# Mutating a minibinder against a GntR-type protein

The target is a protein containing a GntR-type helix-turn-helix domain. The site is a mostly helical surface that mixes nonpolar side chains with acidic ones.

Target sequence: MAAPDTTPRISARMMAYAQIRERIISGEDAPGTLLSENELAHHLGTSRQPIREALMLIAQEGLVEIRPQSGTYVTYLDPDIVAQAQFIREAIEVASLADCARNITPENAAALYELLDRQDACTTREEFYPLDEDFHRTLLAIAGHETAWATVSNAKGHLDRARYLGLSGYRGITEYAADHRHVLDAILAGDLSAAEDGLRSHLRFILDDVASMRAARPDLFSAPAGPERRTGRPARV

Starting binder, 80 residues: SKEERLRRQIKRFLRATREKFGPELAERAKRVVKRILRSDKPKKEKRRYLIALLHMGFSALRNGDKEQLEEKLEEFEKAV

The two are predicted to dock like this:
Amino acid sequence: MAAPDTTPRISARMMAYAQIRERIISGEDAPGTLLSENELAHHLGTSRQPIREALMLIAQEGLVEIRPQSGTYVTYLDPDIVAQAQFIREAIEVASLADCARNITPENAAALYELLDRQDACTTREEFYPLDEDFHRTLLAIAGHETAWATVSNAKGHLDRARYLGLSGYRGITEYAADHRHVLDAILAGDLSAAEDGLRSHLRFILDDVASMRAARPDLFSAPAGPERRTGRPARV
Amino acid sequence: SKEERLRRQIKRFLRATREKFGPELAERAKRVVKRILRSDKPKKEKRRYLIALLHMGFSALRNGDKEQLEEKLEEFEKAV
């Protein structure tokens, strides 16, 4: 909404933020793409101001770069940013498992098994990744550390983008769901060491996959050689 | 199948509980299993509770910790 309003403007910014961020993470807007505020405002049915505000928030996350006088560009994957994101997730999520094991109840164990059954039924990444988020967030919540989820979720965006852009052939939904089930079984069995090792191993797969992806798909990590504008490399979906 | 495997695991759990911790606690464990089965929860949800109970119960058996099992049985009694 362009008109002054206490509620719709805030909602418009938050909706623009979510929709633009999703396009970037899913690879619809590939690394190196120049984003047009006018085109985004048109597509999302809003004015330019909420779009500009959303892009500034996304730039703070490192998913776009605002270049003065040149425009806003989707960033390339950066192995250092991916490694930092994985470190943050591992440090928080693995450390929380002792508290999770102490606090887990029959009710939230049953709810987690329901969530895993839903993960097993997924056939697409779009179906799976929200349920993946729910699993990790719920473990933090059971541990009493849900306030740390914003930090984990922000970092996870970079990991999810890497997975959408290039990792679909390396580790599938079935394997990730099996990892989650192993971790939950270990928590309930009181085998904290197995739960911690399983979650650590699960979270670390991205590091090896990114290294392999960088060798196989250097176009996702840097602009092509030659003139700086490029239009010909489609994002992988 | 899957129902047969779960039924067998429950029987193994009850037998091991009786052997290790005595008939009184085994009868309590059996009552908790029956309470889950008799609840008005959907069939799939009953299965999820039983799987959780088996993991936590076998943990107590491996540890030789009767009090751990009593605590878990109480938690499941309250949950259903």

The binder's third helix lies across target Pro106 to Asp117 and reaches Asp185, Leu188 and Ala189, while its fourth covers Pro106 and Glu107. All structures and binding changes here are computed, not measured. Each variant is built on and compared with the best design so far, called the working design. Mutations are always in the binder.

## Arg48→Tyr, Ser59→Asn, Gln68→Met

Arg48 lies against target Ala110, Tyr113 and Glu114 and forms a salt bridge with Asp117. Ser59 hydrogen-bonds to target Ala189's backbone, and Gln68 has no steady contact. The predicted effect on affinity is beneficial, and all three mutations carry forward.

Tyr48 keeps the packing and hydrogen-bonds to target Asp117, whose salt bridge passes to binder Arg47. Asn59 rests on target Ala189, while Met68 makes no lasting contact. Giving the aspartate two partners may help, though no mutation is tested alone.

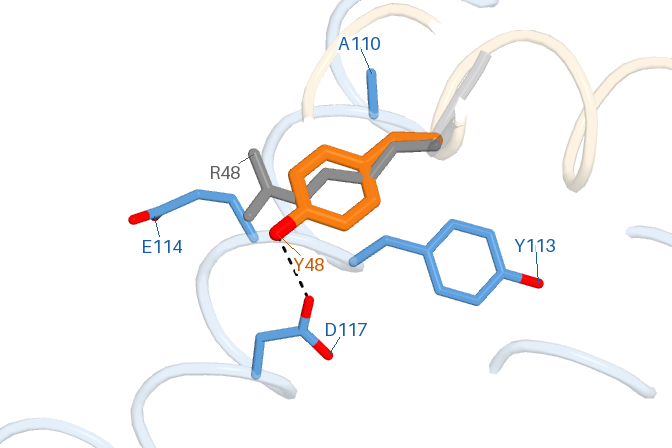
Arg48→Tyr beside target Ala110, Tyr113, Glu114 and Asp117, with the old side chain gray, the new one orange and target residues blue. The close-ups each come from a single predicted structure, whose polar contacts are dashed; a bond that most other predictions lack is treated as absent in the text.

## Tyr48→Met, Ala79→Leu

Tyr48 spans target Ala110 to Asp117, and Ala79 sits against target Pro106 and Glu107. What follows in the prediction is severely impaired binding.

No reliable bound arrangement emerges. Methionine lacks tyrosine's ring and hydroxyl, and leucine may be too bulky for position 79.

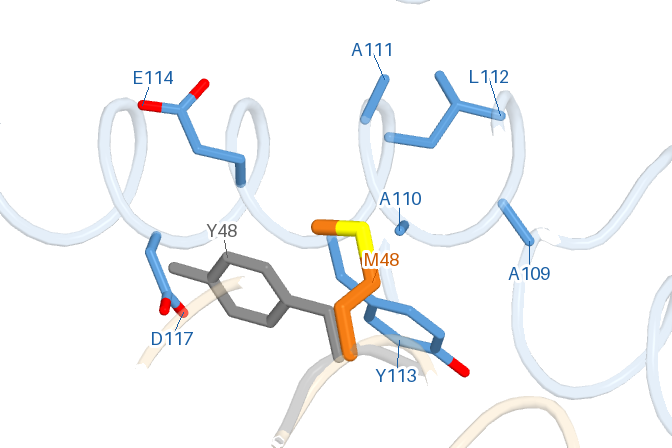
Tyr48→Met overlaid on the earlier pose, near target Ala110, Tyr113, Glu114 and Asp117.

## Ile51→Gly, Ala52→Leu, Asn59→Glu

Ile51 contacts target Tyr113, Ala52 grazes Ala109, Tyr113 and Leu188, and Asn59 meets Ala189. With these mutations, the binder is predicted to fall far behind the working design.

Its placement is uncertain. Glycine can destabilize a helix, leucine may crowd the interface, and glutamate brings negative charge toward target Asp185.

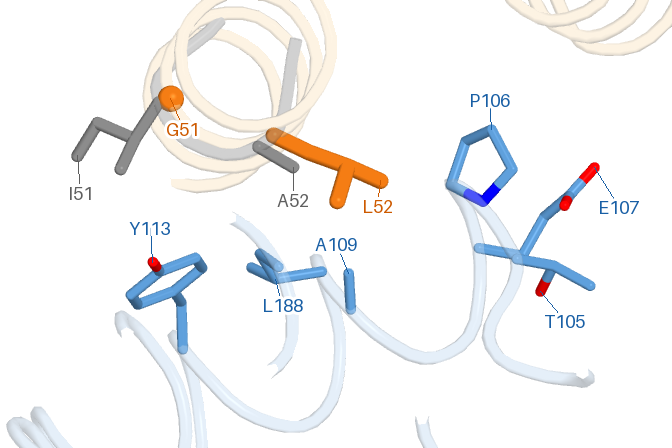
Ala52→Leu and Ile51→Gly overlaid on the earlier pose, near target Pro106, Ala109, Tyr113 and Leu188.

## Ile51→Val, Asn59→Phe, Phe76→Tyr

The original side chains touch target Tyr113, Ala189 and Pro106, respectively. The computed verdict is strongly unfavorable.

The binder shifts. Phe59 finds target Asp185, Ala186, Ala189 and Asp191, but Val51 loses its contact and Tyr76 only brushes Leu188. Binder Tyr48 leaves target Tyr113 and Glu114 for Pro106 and Glu107, and the Arg47 salt bridge breaks. The new packing apparently cannot repay those losses.

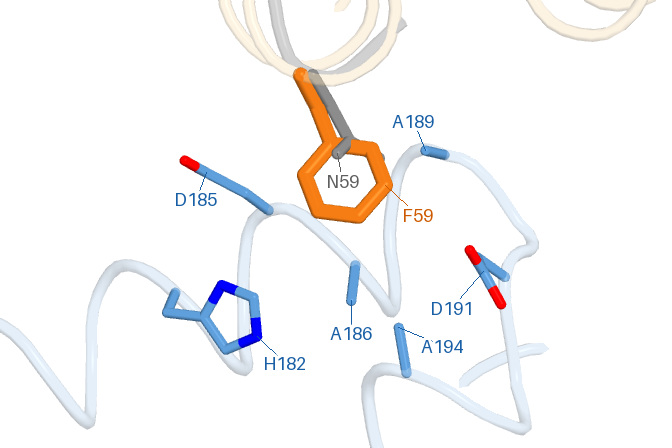
Asn59→Phe near target Asp185, Ala186, Ala189 and Asp191, with the old binder overlaid on the new pose.

## Tyr49→Glu, Ile51→Leu

Tyr49 covers target Pro106, Glu107 and Ala110, while Ile51 leans on Tyr113. This variant shows a large loss in predicted affinity.

It has no dependable docking position. Replacing a broad ring with an acid beside target Glu107 could cost packing and add repulsion, although Leu51 may contribute too.

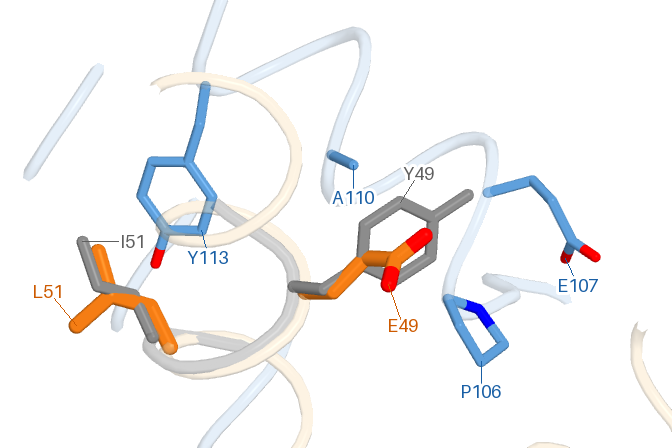
Tyr49→Glu and Ile51→Leu overlaid on the earlier pose, near target Pro106, Glu107, Ala110 and Tyr113.

## Glu71→Asp, Glu75→Gln

Both sit in helix 4, where Glu75 touches target Pro106 and Glu71 has no steady partner. The expected effect on affinity is beneficial, so both join the working design.

Gln75 still touches the proline and Asp71 remains free, so contacts do not explain the gain. Removing a negative charge near this acidic surface is one possibility.

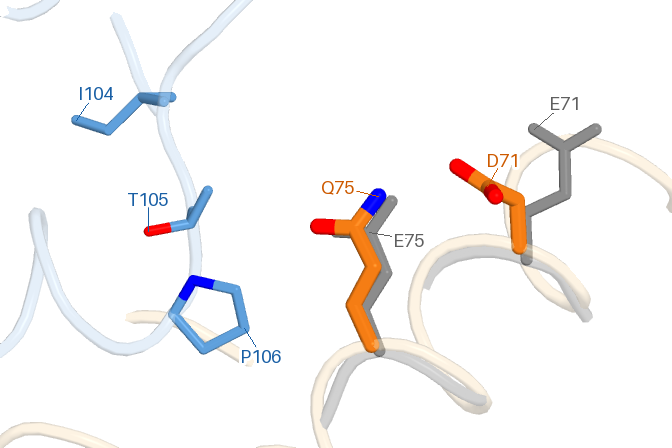
Glu75→Gln and Glu71→Asp, shown with target Ile104, Thr105 and Pro106.

## Ile51→Tyr, Ala52→Trp, His55→Trp

Ile51 and Ala52 face target Tyr113. His55 lies against target Asp185 and Leu188, now hydrogen-bonding to the aspartate. The modelled consequence is a major impairment of binding.

No convincing complex forms. Three larger aromatic side chains on one helix face probably exceed the available room.

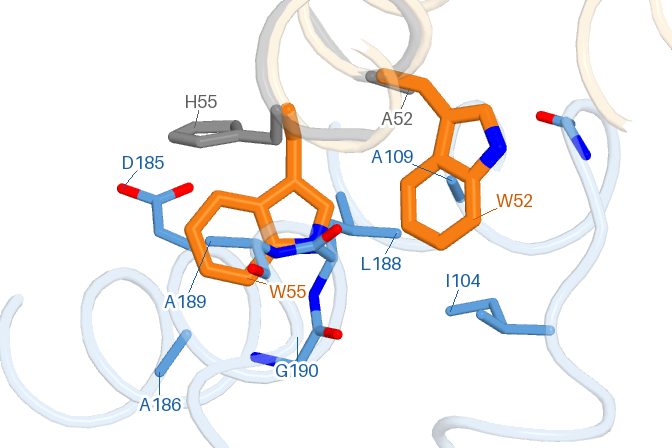
Ala52→Trp and His55→Trp overlaid on the earlier pose, near target Pro106, Ala109, Asp185 and Leu188.

## Arg47→Tyr, Gln75→Val, Phe76→Leu

Arg47 pairs with target Asp117, while Gln75 and Phe76 contact Pro106. So changed, the binder is expected to underperform the working design by a wide margin.

Tyr47 finds no steady partner, Val75 only skims target Thr105 and Pro106, and Leu76 stays on the proline. Binder Lys44 takes over the salt bridge, but Tyr49 loses target Pro106 and His55 loses its hydrogen bond. The cost may be spread across the interface.

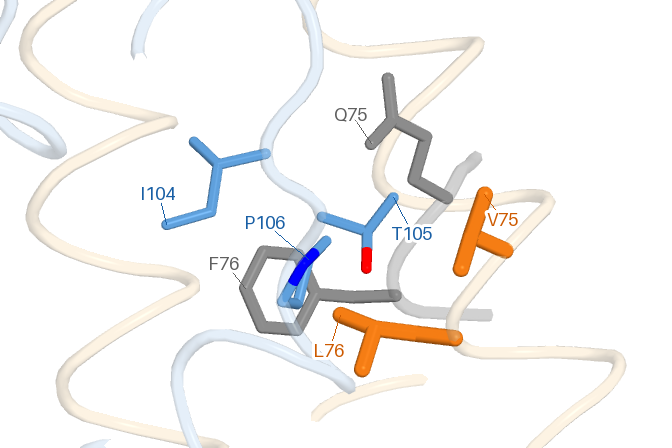
Gln75→Val and Phe76→Leu beside target Ile104, Thr105 and Pro106.

## Tyr48→Val, Asn59→Leu, Arg62→Phe

Tyr48 hydrogen-bonds to target Asp117. Asn59 touches target Ala189, whose backbone accepts a hydrogen bond from Arg62. The predicted verdict is heavily unfavorable.

The model cannot place this binder confidently. None of the new side chains can donate a hydrogen bond, which plausibly loosens both ends of the contact strip.

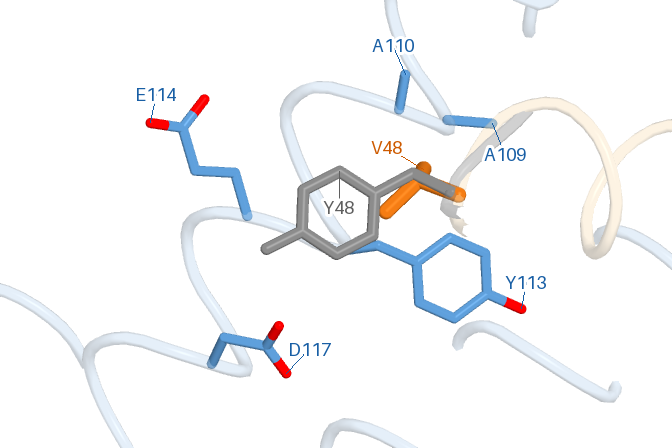
Tyr48→Val overlaid on the earlier pose, near target Ala110, Tyr113, Glu114 and Asp117.

## Tyr48→Trp, Tyr49→Arg, Asn59→Arg

The tyrosines together cover target Pro106 through Asp117, and Asn59 meets Ala189. Computed affinity drops steeply.

No trustworthy pose results. Arginines might seem suited to an acidic site, but charge apparently cannot compensate here, perhaps because all three replacements alter the fit.

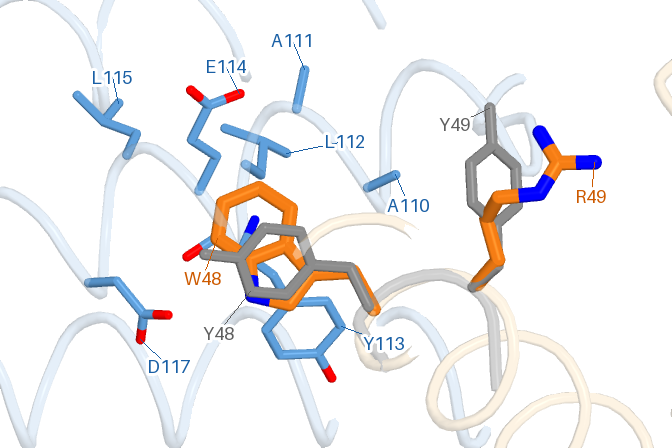
Tyr48→Trp and Tyr49→Arg overlaid on the earlier pose, near target Ala110, Tyr113, Glu114 and Asp117.

## Lys2→Glu, Ile51→Thr, His55→Leu

Lys2, in helix 1, has no steady target contact. Ile51 meets target Tyr113, and His55 engages Asp185 and Leu188. Essentially no effect on affinity is expected, and the working design stays unchanged.

Glu2 remains free and Thr51 keeps the target tyrosine. Leu55 gives up the hydrogen bond but contacts target Asp185, Leu188 and Ala189, so nonpolar packing may substitute for it.

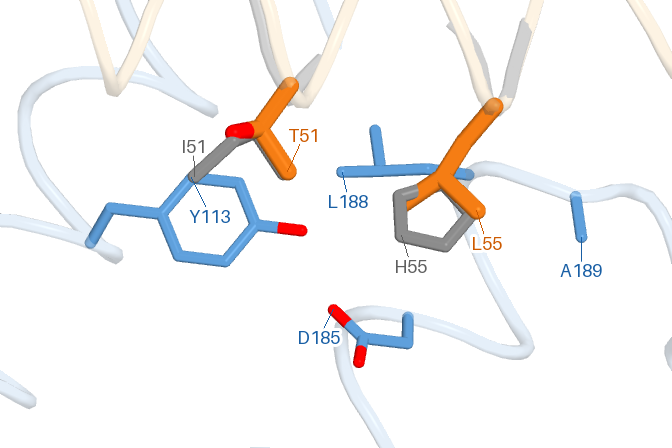
His55→Leu and Ile51→Thr beside target Tyr113, Asp185, Leu188 and Ala189.

## Arg47→Glu, Met56→Arg, Gln75→Phe

These positions contact target Asp117, Leu188 and Pro106, respectively. Predicted binding is sharply impaired.

The binding geometry is unresolved. Glu47 would face a like charge, and Arg56 would press a charge against leucine. Phe75's share is unknown.

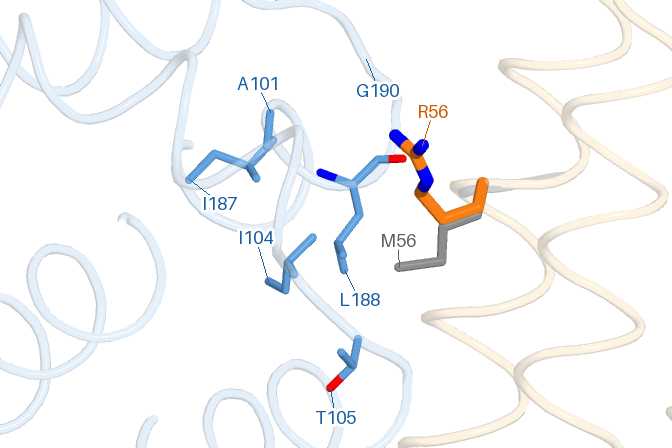
Met56→Arg overlaid on the earlier pose, near target Ile104, Thr105 and Leu188.

## Tyr49→Met, Ala52→Ser, Ala79→Ser

Tyr49 and Ala79 both cover target Pro106 and Glu107, while Ala52 lightly touches Ala109, Tyr113 and Leu188. In the model, this binder trails the working design badly.

Met49 merely grazes target Pro106 and Ala110, and Ser52 keeps the same faint contacts. Ser79 hydrogen-bonds to target Glu107 but leaves the proline. Thinner packing around that proline likely outweighs the new bond.

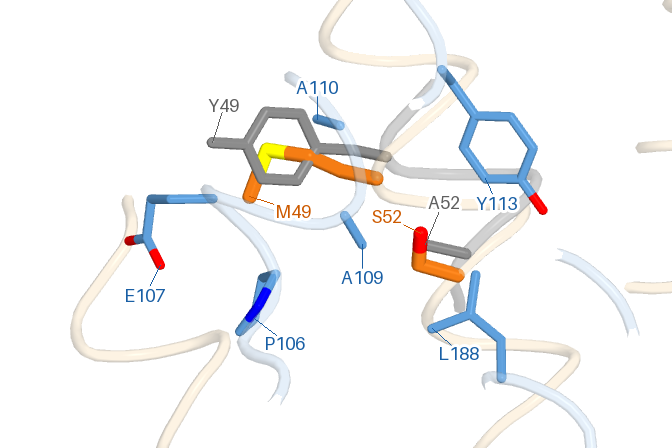
Tyr49→Met and Ala52→Ser near target Pro106, Ala109, Ala110, Tyr113 and Leu188.

## Ala52→Met, Arg62→Val

Ala52 makes only glancing contacts, and Arg62 hydrogen-bonds to target Ala189's backbone. The modelled verdict is very unfavorable.

Met52 presses on target Pro106, Ala109, Ala110 and Tyr113, but binder Tyr48 loses Ala110, and Tyr49 loses Pro106 and Glu107. Val62 has no steady contact. Methionine may displace its neighbors, though the missing hydrogen bond could matter as well.

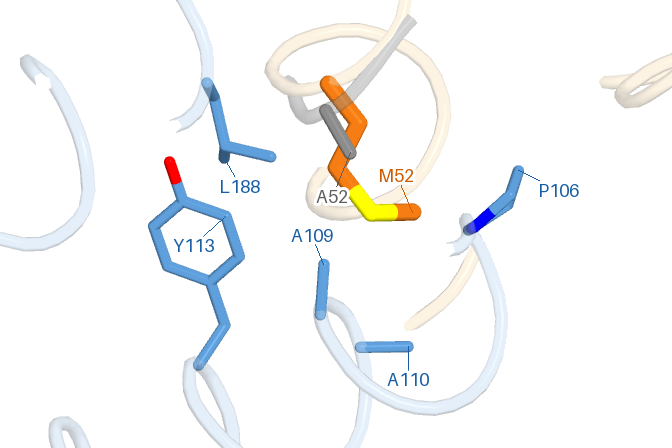
Ala52→Met beside target Pro106, Ala109, Ala110, Tyr113 and Leu188.

## Met56→Glu, Phe76→Leu, Ala79→Gly

Met56 rests on target Leu188, while Phe76 and Ala79 meet Pro106. This variant suffers a large predicted loss of affinity.

No credible placement is found. Glutamate is a poor partner for leucine, and the smaller helix 4 residues probably leave the proline less covered.

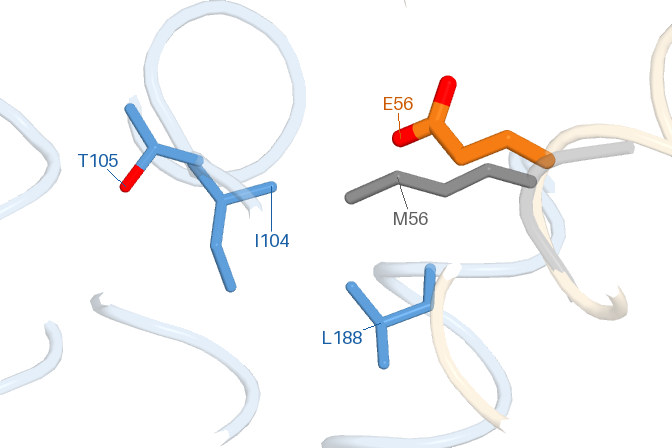
Met56→Glu overlaid on the earlier pose, near target Ile104, Thr105 and Leu188.

## The resulting design

The best design carries Arg48→Tyr, Ser59→Asn, Gln68→Met, Glu71→Asp and Glu75→Gln. It is predicted to bind far better than the starting binder, with a confidently modelled interface.

Final sequence: SKEERLRRQIKRFLRATREKFGPELAERAKRVVKRILRSDKPKKEKRYYLIALLHMGFNALRNGDKEMLEDKLEQFEKAV

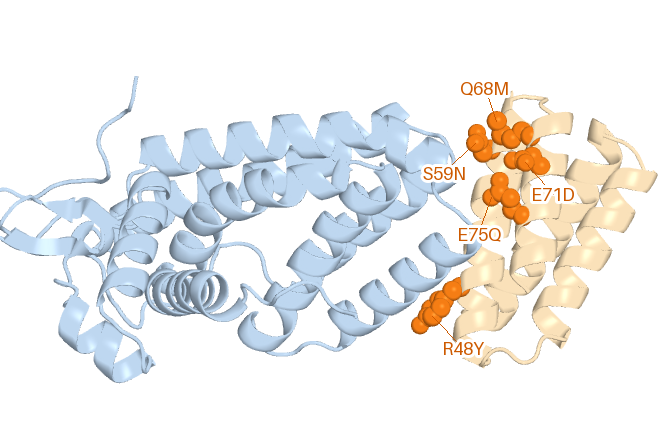
The final complex, with the target pale blue, the binder pale orange and changed side chains as orange spheres.

## What this target wants

Because mutations come in groups, preferences at individual positions are inferences. The predictions favor binder Tyr48 lying along target Ala110, Tyr113 and Glu114, with its hydroxyl and a positive Arg47 both engaging Asp117. Around target Pro106, they favor aromatic Tyr49 and Phe76, small Ala79 and neutral, polar Gln75.

Toward target Leu188 and Ala189, they favor nonpolar Met56, compact Asn59 and the hydrogen-bond donor Arg62. Alanine is the safest choice at binder position 52. Positions 51 and 55 allow some latitude, with Thr/Leu roughly matching Ile/His in predicted binding.

The predictions argue against acids facing target Glu107 or Asp117, charge at binder position 56, extra bulk at 52, and new contacts gained by pulling the binder's two tyrosines off their partners.